# Designing a minibinder against a Nocardioides WXG100 protein

The target was a WXG100 family type VII secretion target from Nocardioides.

Target sequence: MGDGERFELWERAMVDVAAQWDHLARVLGESRREADAWPEPLSGLGAEVGDDLAAWEGAATRWASGMRGLVDDVAGVEADVVADLARLARRVWP

Starting binder: SSLGPYKSISELARAILAPILRIIDAIEGAGMPPEPRDRIIHWLEDLIEFFEENNDGSEEVENAIKTFKKKLKELKAQ

Predicted starting complex, target first:
């Protein structure tokens, strides 16, 4: 397996992880809306559940964004390295 | 009564059970971090107390209590 194929596998895995965190965030956000609608005998607990879900939704969103940012940063470095090697190759083999 | 859109404790139990399990399942998929685990334990304890105090004898309320207690035991064992 070449280095380009290894990076592509890693990139796909990391994008999949970011998508899983985004999915979690969506579930938590939808569940927050449901808990906000709980009737009066449970409205106090519903507010606590809603606050908890909002905090966890935010954390999941930040993790997904962080993972994507990492992928973008690594992809940029890899592209720069490939470009640098191409320039060096032209200097040696004109 | 003060059950909002729900006409009975049985209907409320049915409506709340699935969303709670969905939340727990989603967070378990993320590895069940300690802070969410402790918060969910608190939720389940309060829900169990509520449904036991308001138990109308229905299958729905009994099932909700049983299910919440099972999940509570699992989380406390972690």
């Amino acid at each position: 397996m070449g280095d380009g194929e290894r990076f592509e596998l890693w990139e796909r895995a990391m994008v999949d992880v970011a998508a899983q965190w985004d999915h979690l965030a969506r579930v938590l956000g939808e569940s927050r809306r449901e808990a906000d609608a709980w009737p009066e005998p449970l409205s106090g607990l519903g507010a606590e559940v809603g606050d908890d879900l909002a905090a966890w939704e935010g954390a999941a969103t930040r993790w997904a964004s962080g993972m994507r940012g990492l992928v973008d940063d690594v992809a940029g470095v890899e592209a720069d390295v490939v470009a640098d090697l191409a320039r060096l190759a032209r200097r040696v083999w004109p | 009564s003060s059950l909002g859109p729900y006409k009975s404790i049985s209907e409320l139990a049915r409506a709340i059970l699935a969303p709670i399990l969905r939340i727990i399942d989603a967070i378990e998929g993320a590895g069940m971090p300690p802070e969410p685990r402790d918060r969910i334990i608190h939720w389940l304890e309060d829900l169990i107390e509520f449904f036991e105090e308001n138990n109308d004898g229905s299958e729905e309320v009994e099932n909700a209590i049983k299910t919440f207690k099972k999940k509570l035991k699992e989380l406390k064992a972690q």

All structures and binding outcomes described here were predicted computationally, and none was measured.

## Trial 1: S2G/Y6F

Both substitutions fell in the binder's N-terminal loop, where S2 grazed target P39, E40 and P41, and Y6 rested against target P39. The variant was a poorer predicted binder than the starting design, which remained the running best. G2 and F6 kept the same partners, so the contacts did not explain the loss.

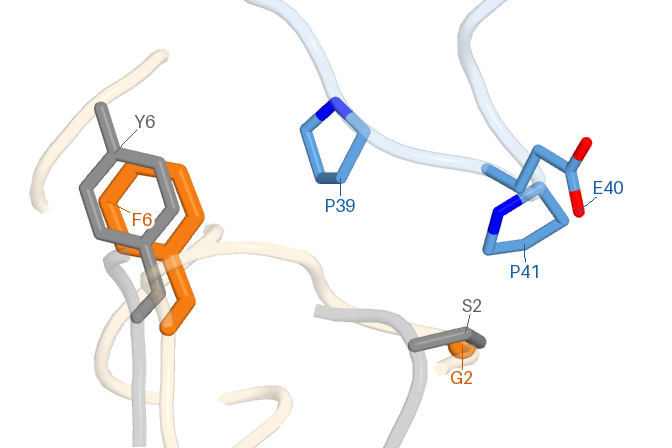
S2G/Y6F beside target P39, E40 and P41, with old side chains in gray, new ones in orange and target residues in blue. Throughout, dashed lines are the polar contacts of just the one model drawn; the text follows the consensus of the predictions, so the two can differ.

## Trial 2: G4S

G4, in the same binder loop, brushed target P39. With serine there, predicted affinity fell, and the substitution was dropped. S4 made no persistent contact with the target, though losing so faint a touch hardly accounted for the result.

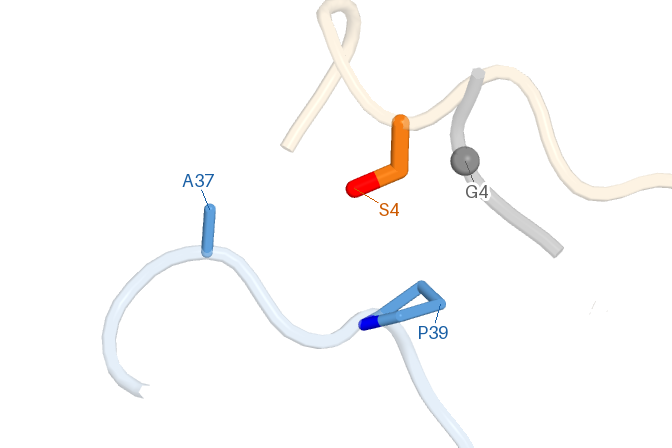
G4S near target A37 and P39.

## Trial 3: S2N/I27L

Binder S2 lay at the fringe of target P39, E40 and P41, while I27, in the binder's first helix, sat against target L28 and W56. The pair was computed to be favorable and became the running best. N2 remained peripheral, whereas L27 kept W56 and exchanged L28 for L24. Leucine branches farther from the backbone than isoleucine and may have fitted this hydrophobic patch better, but this trial alone could not apportion the credit.

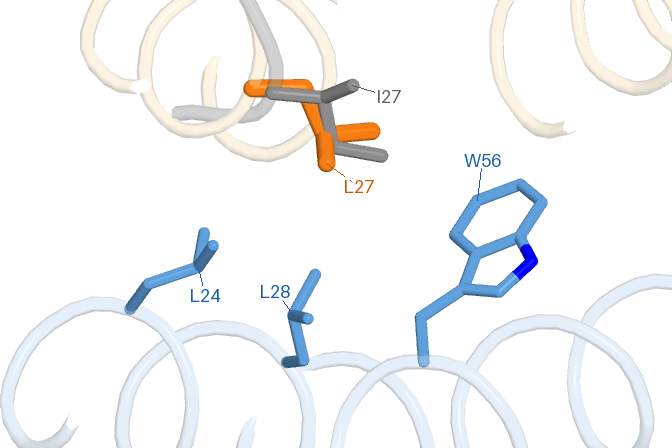
I27L with target L24, L28 and W56.

## Trial 4: P36R/R39N

In the binder's second helix, P36 leaned on target W56. Binder R39 formed salt bridges with target E48 and D52 and lay along D52 and W56. Replacing both was predicted to be severely damaging, and the variant was discarded. It could not be placed reliably on the target, leaving no new contacts to interpret. Losing the salt bridges was a plausible cause, as was crowding W56 with an arginine.

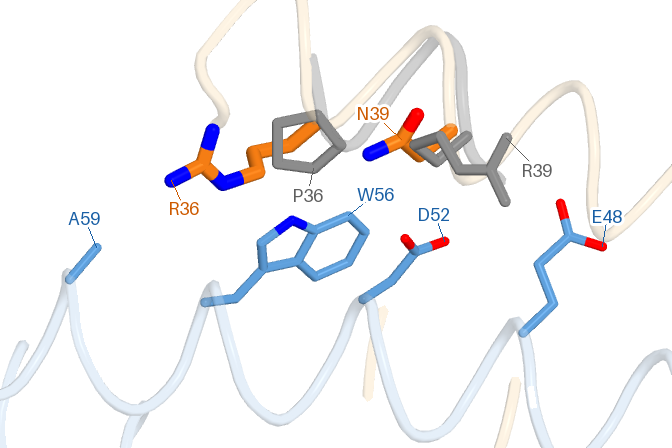
P36R/R39N with target E48, D52, W56 and A59.

## Trial 5: L3F/L27G

Binder L3, in the loop, skimmed target P39 and P41, and binder L27 nestled against target L24 and W56. The variant scored far below the running best and was set aside. F3 only brushed P39, and G27 only brushed L24. Binder A30 also lost target W21, although binder P19 gained contact with target E34. Glycine probably left a cavity and weakened the helix, but a contribution from F3 could not be excluded.

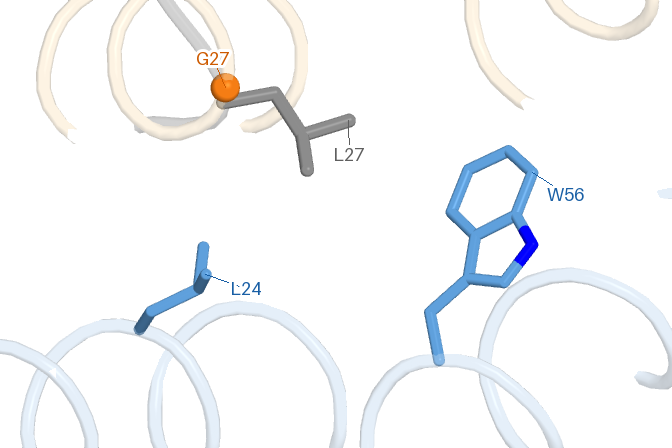
L27G with target L24 and W56.

## Trial 6: F50H

F50, in the binder's second helix, covered target P41 and L42. Predicted affinity fell sharply with histidine, so phenylalanine stayed. H50 reached L42 but not P41, and neighboring binder L47 lost its contact with L42. The smaller, more polar ring was probably a poor match for this nonpolar surface.

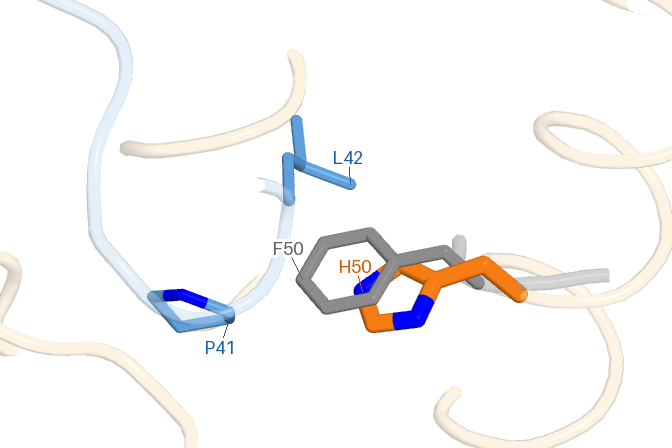
F50H with target P41 and L42.

## Trial 7: A30M

A30, in the binder's first helix, touched target W21. The methionine variant was a better predicted binder and took over as the running best. M30 retained W21 and extended to target Q20 and L24. Its long, flexible side chain likely buried surface beyond alanine's reach, next to the patch occupied by binder L27.

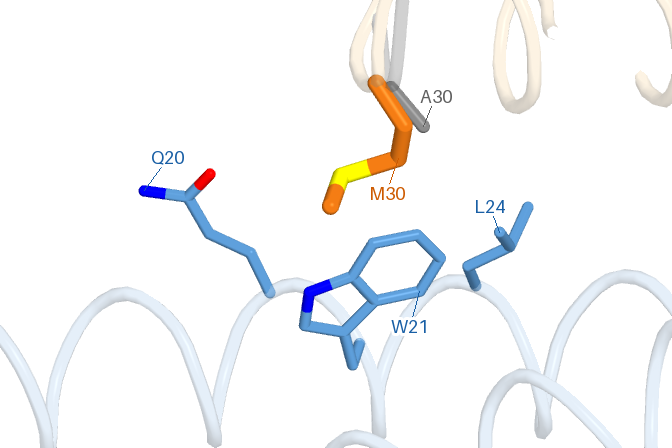
A30M with target Q20, W21 and L24.

## Trial 8: R39F

This substitution changed only binder R39, which paired with target E48 and D52 and lay against D52 and W56. It was computed to be strongly unfavorable and was not kept. F39 still contacted D52 and W56, but the salt bridges were gone. Packing alone seemed unable to replace a positive charge beside these acidic residues, which may also have explained part of the loss in trial 4.

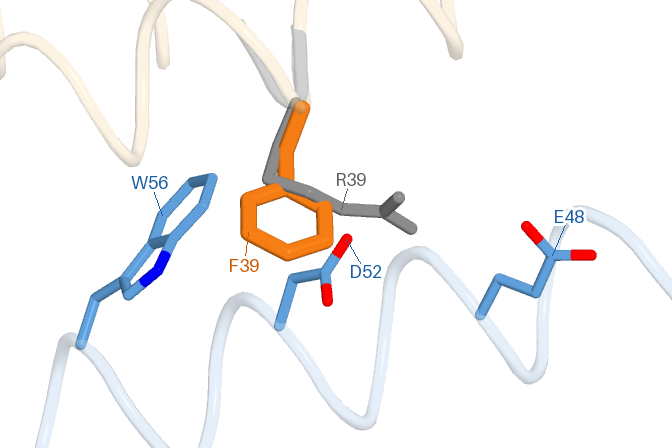
R39F with target E48, D52 and W56.

## Trial 9: G4V/L47M

Binder G4 lightly touched target P39, while L47, in the binder's second helix, met target L42 and L45. The variant was a much poorer predicted binder, leaving the running best unchanged. V4 had no lasting target contact. M47 kept L45 but traded L42 for target W38, and binder I16 picked up L42. This rearrangement may have spoiled the hydrophobic fit, though the valine could have shared the blame.

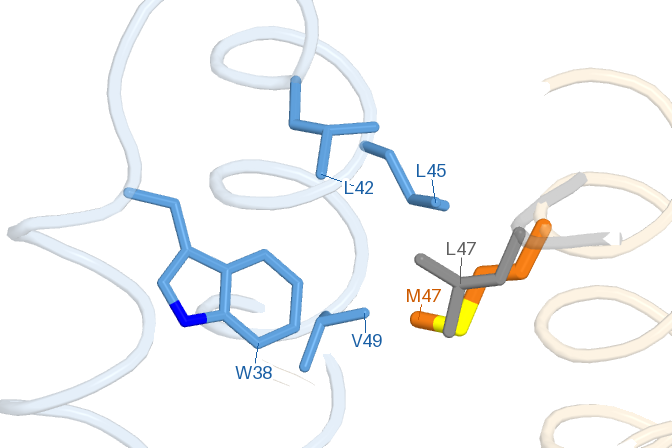
L47M with target W38, L42, L45 and V49.

## Trial 10: L27I

Binder L27, seated against target L24 and W56, was returned to isoleucine, with N2 and M30 retained. The reversion scored below the running best, so leucine was kept. I27 switched from L24 back to L28, and binder A26 lost target V27. This isolated a preference for leucine, probably one of shape, and suggested that I27L had contributed to the gain in trial 3.

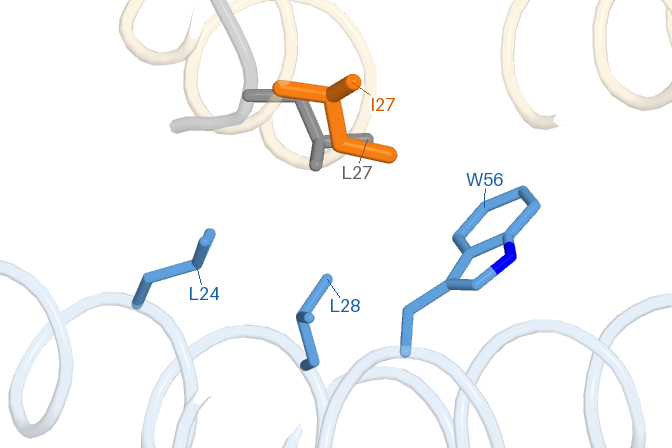
L27I with target L24, L28 and W56.

## Trial 11: I40W

I40, in the binder's second helix, abutted target W56. Tryptophan was predicted to be highly damaging there and was rejected. No dependable binding arrangement emerged. Since binder L27, P36, R39 and W43 already surrounded W56, there was probably no room for so large a ring.

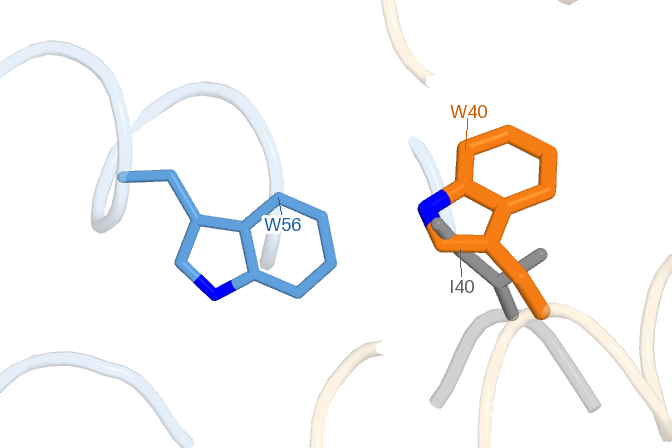
I40W beside target W56.

## Trial 12: I16N

I16, in the binder's first helix, lay against target W38. Asparagine was computed to be unfavorable and was not carried forward. N16 still touched W38 and added a hydrogen bond to it. Elsewhere, binder L47 gained W38, binder L12 lost target L42, and binder D46 no longer sat near the like-charged target E48. The hydrogen bond probably did not repay the cost of burying a polar amide in place of a hydrophobic side chain.

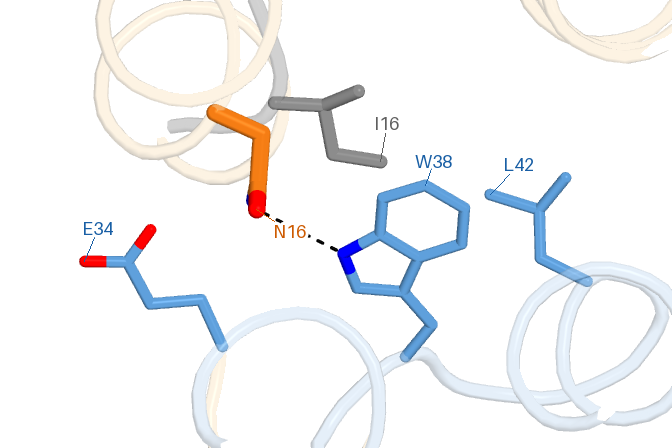
I16N with target E34, W38 and L42.

## Trial 13: P19M

P19, within the binder's first helix, contacted target E34. Predicted affinity rose with methionine, and this variant became the running best. M19 spanned target S31, E34 and W38. Binder L47 also gained W38, while binder L12 and R22 lost their packing against target L42 and V27, respectively. Broader coverage likely helped, and removing proline may have steadied the helix by restoring a backbone hydrogen bond.

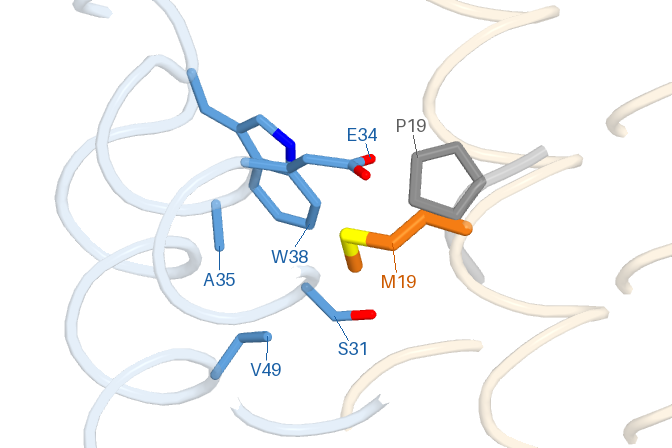
P19M with target S31, E34, A35, W38 and V49.

## Trial 14: P5V

P5, in the binder's loop, made only glancing contact with target A37. Valine was predicted to be tolerated, with no clear gain, so proline stayed. V5 touched A37 just as lightly, consistent with a position that contributed little to the interface.

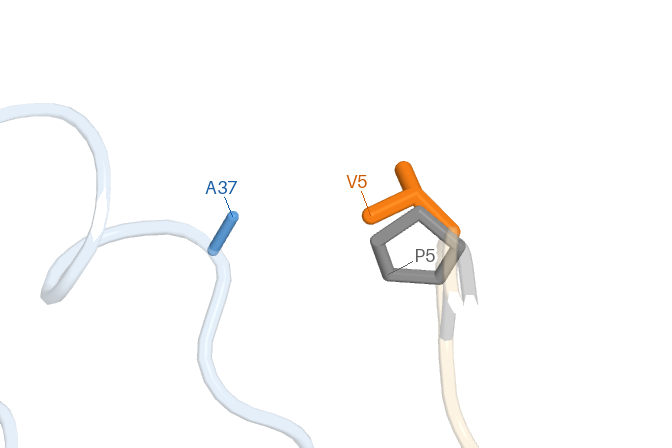
P5V near target A37.

## Trial 15: Y6V/M19L

Binder Y6 rested on target P39, and binder M19 stretched across target S31, E34 and W38. The variant scored about level with the running best and did not replace it. V6 lost steady contact with the target, while L19 kept methionine's partners and added target A35. Binder L12 and R22 regained target L42 and V27, respectively. Leucine looked like a workable alternative at position 19, although opposing effects of the two substitutions could have canceled.

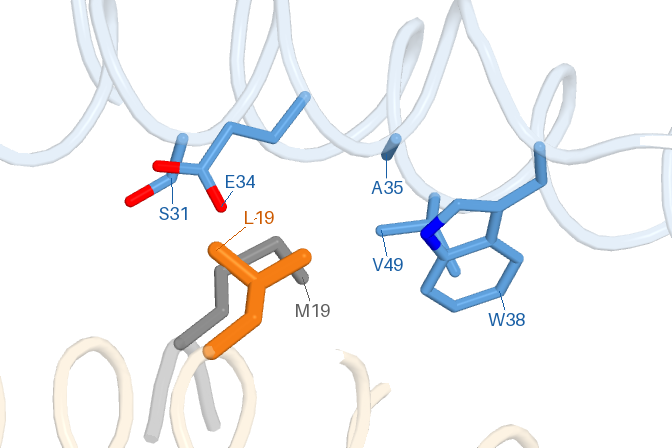
M19L with target S31, E34, A35, W38 and V49.

## Trial 16: L3I/G4F

Binder loop residues L3 and G4 both grazed target P39. Predicted affinity was essentially unchanged by the pair, and the running best stood. I3 made no consistent target contact, and F4 only skimmed P39. Accommodating phenylalanine argued against a strict need for glycine at position 4, leaving the serine result in trial 2 unexplained.

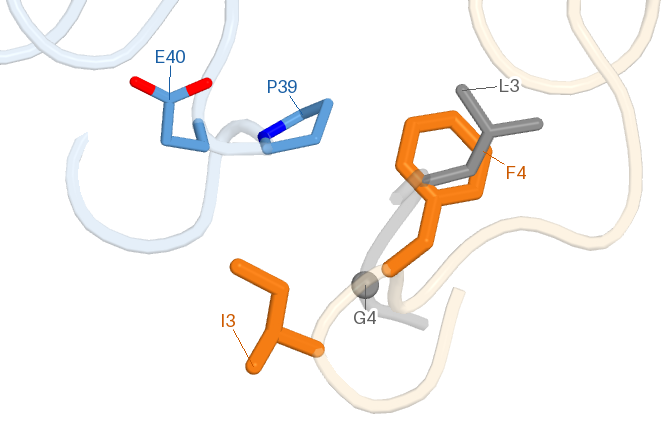
L3I/G4F near target P39 and E40, with the old binder laid onto the new pose.

## What the target wants from a binder

The overall best design came from trial 13 and carried S2N/P19M/I27L/A30M. It was a far better predicted binder than the start, and its interface was modeled with confidence.

Final binder: SNLGPYKSISELARAILAMILRIIDALEGMGMPPEPRDRIIHWLEDLIEFFEENNDGSEEVENAIKTFKKKLKELKAQ

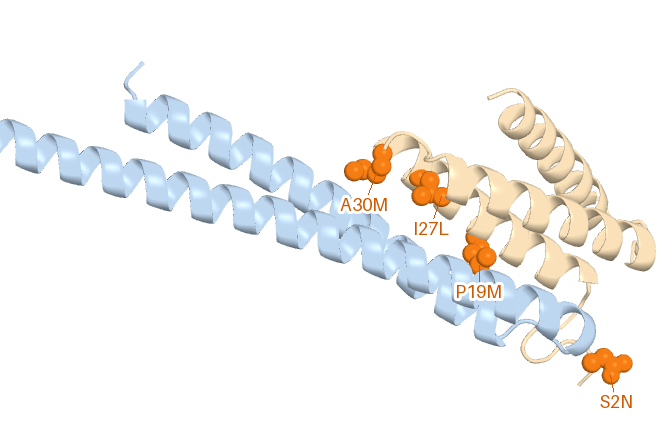
The whole final complex, with the target in pale blue, the binder in pale orange and side chains that differ from the start as orange spheres.

Along the binder's first helix, the predictions favored well-fitted hydrophobic side chains: isoleucine at 16 against target W38, methionine or possibly leucine at 19 across target S31, E34 and W38, leucine at 27 against target L24 and W56, and methionine at 30 reaching target Q20, W21 and L24.

On the second helix, they favored arginine at 39 for target E48 and D52, a moderately sized isoleucine at 40 beside target W56, and phenylalanine at 50 over target P41 and L42. Binder P36 and L47 seemed worth keeping, though neither was changed alone. Other modeled contacts went untested, including binder W43 against target V49, D52, L53 and W56, binder I23 against target S31 and L53, and the salt bridge from binder R22 to target E34.

The predictions argued against polar replacements at binder positions 16 and 50, loss of charge at 39, extra bulk at 40 and, probably, glycine at 27. Changes confined to the binder's N-terminal loop were neutral or unfavorable, and the gains that could be traced all came from a closer hydrophobic fit along the first helix.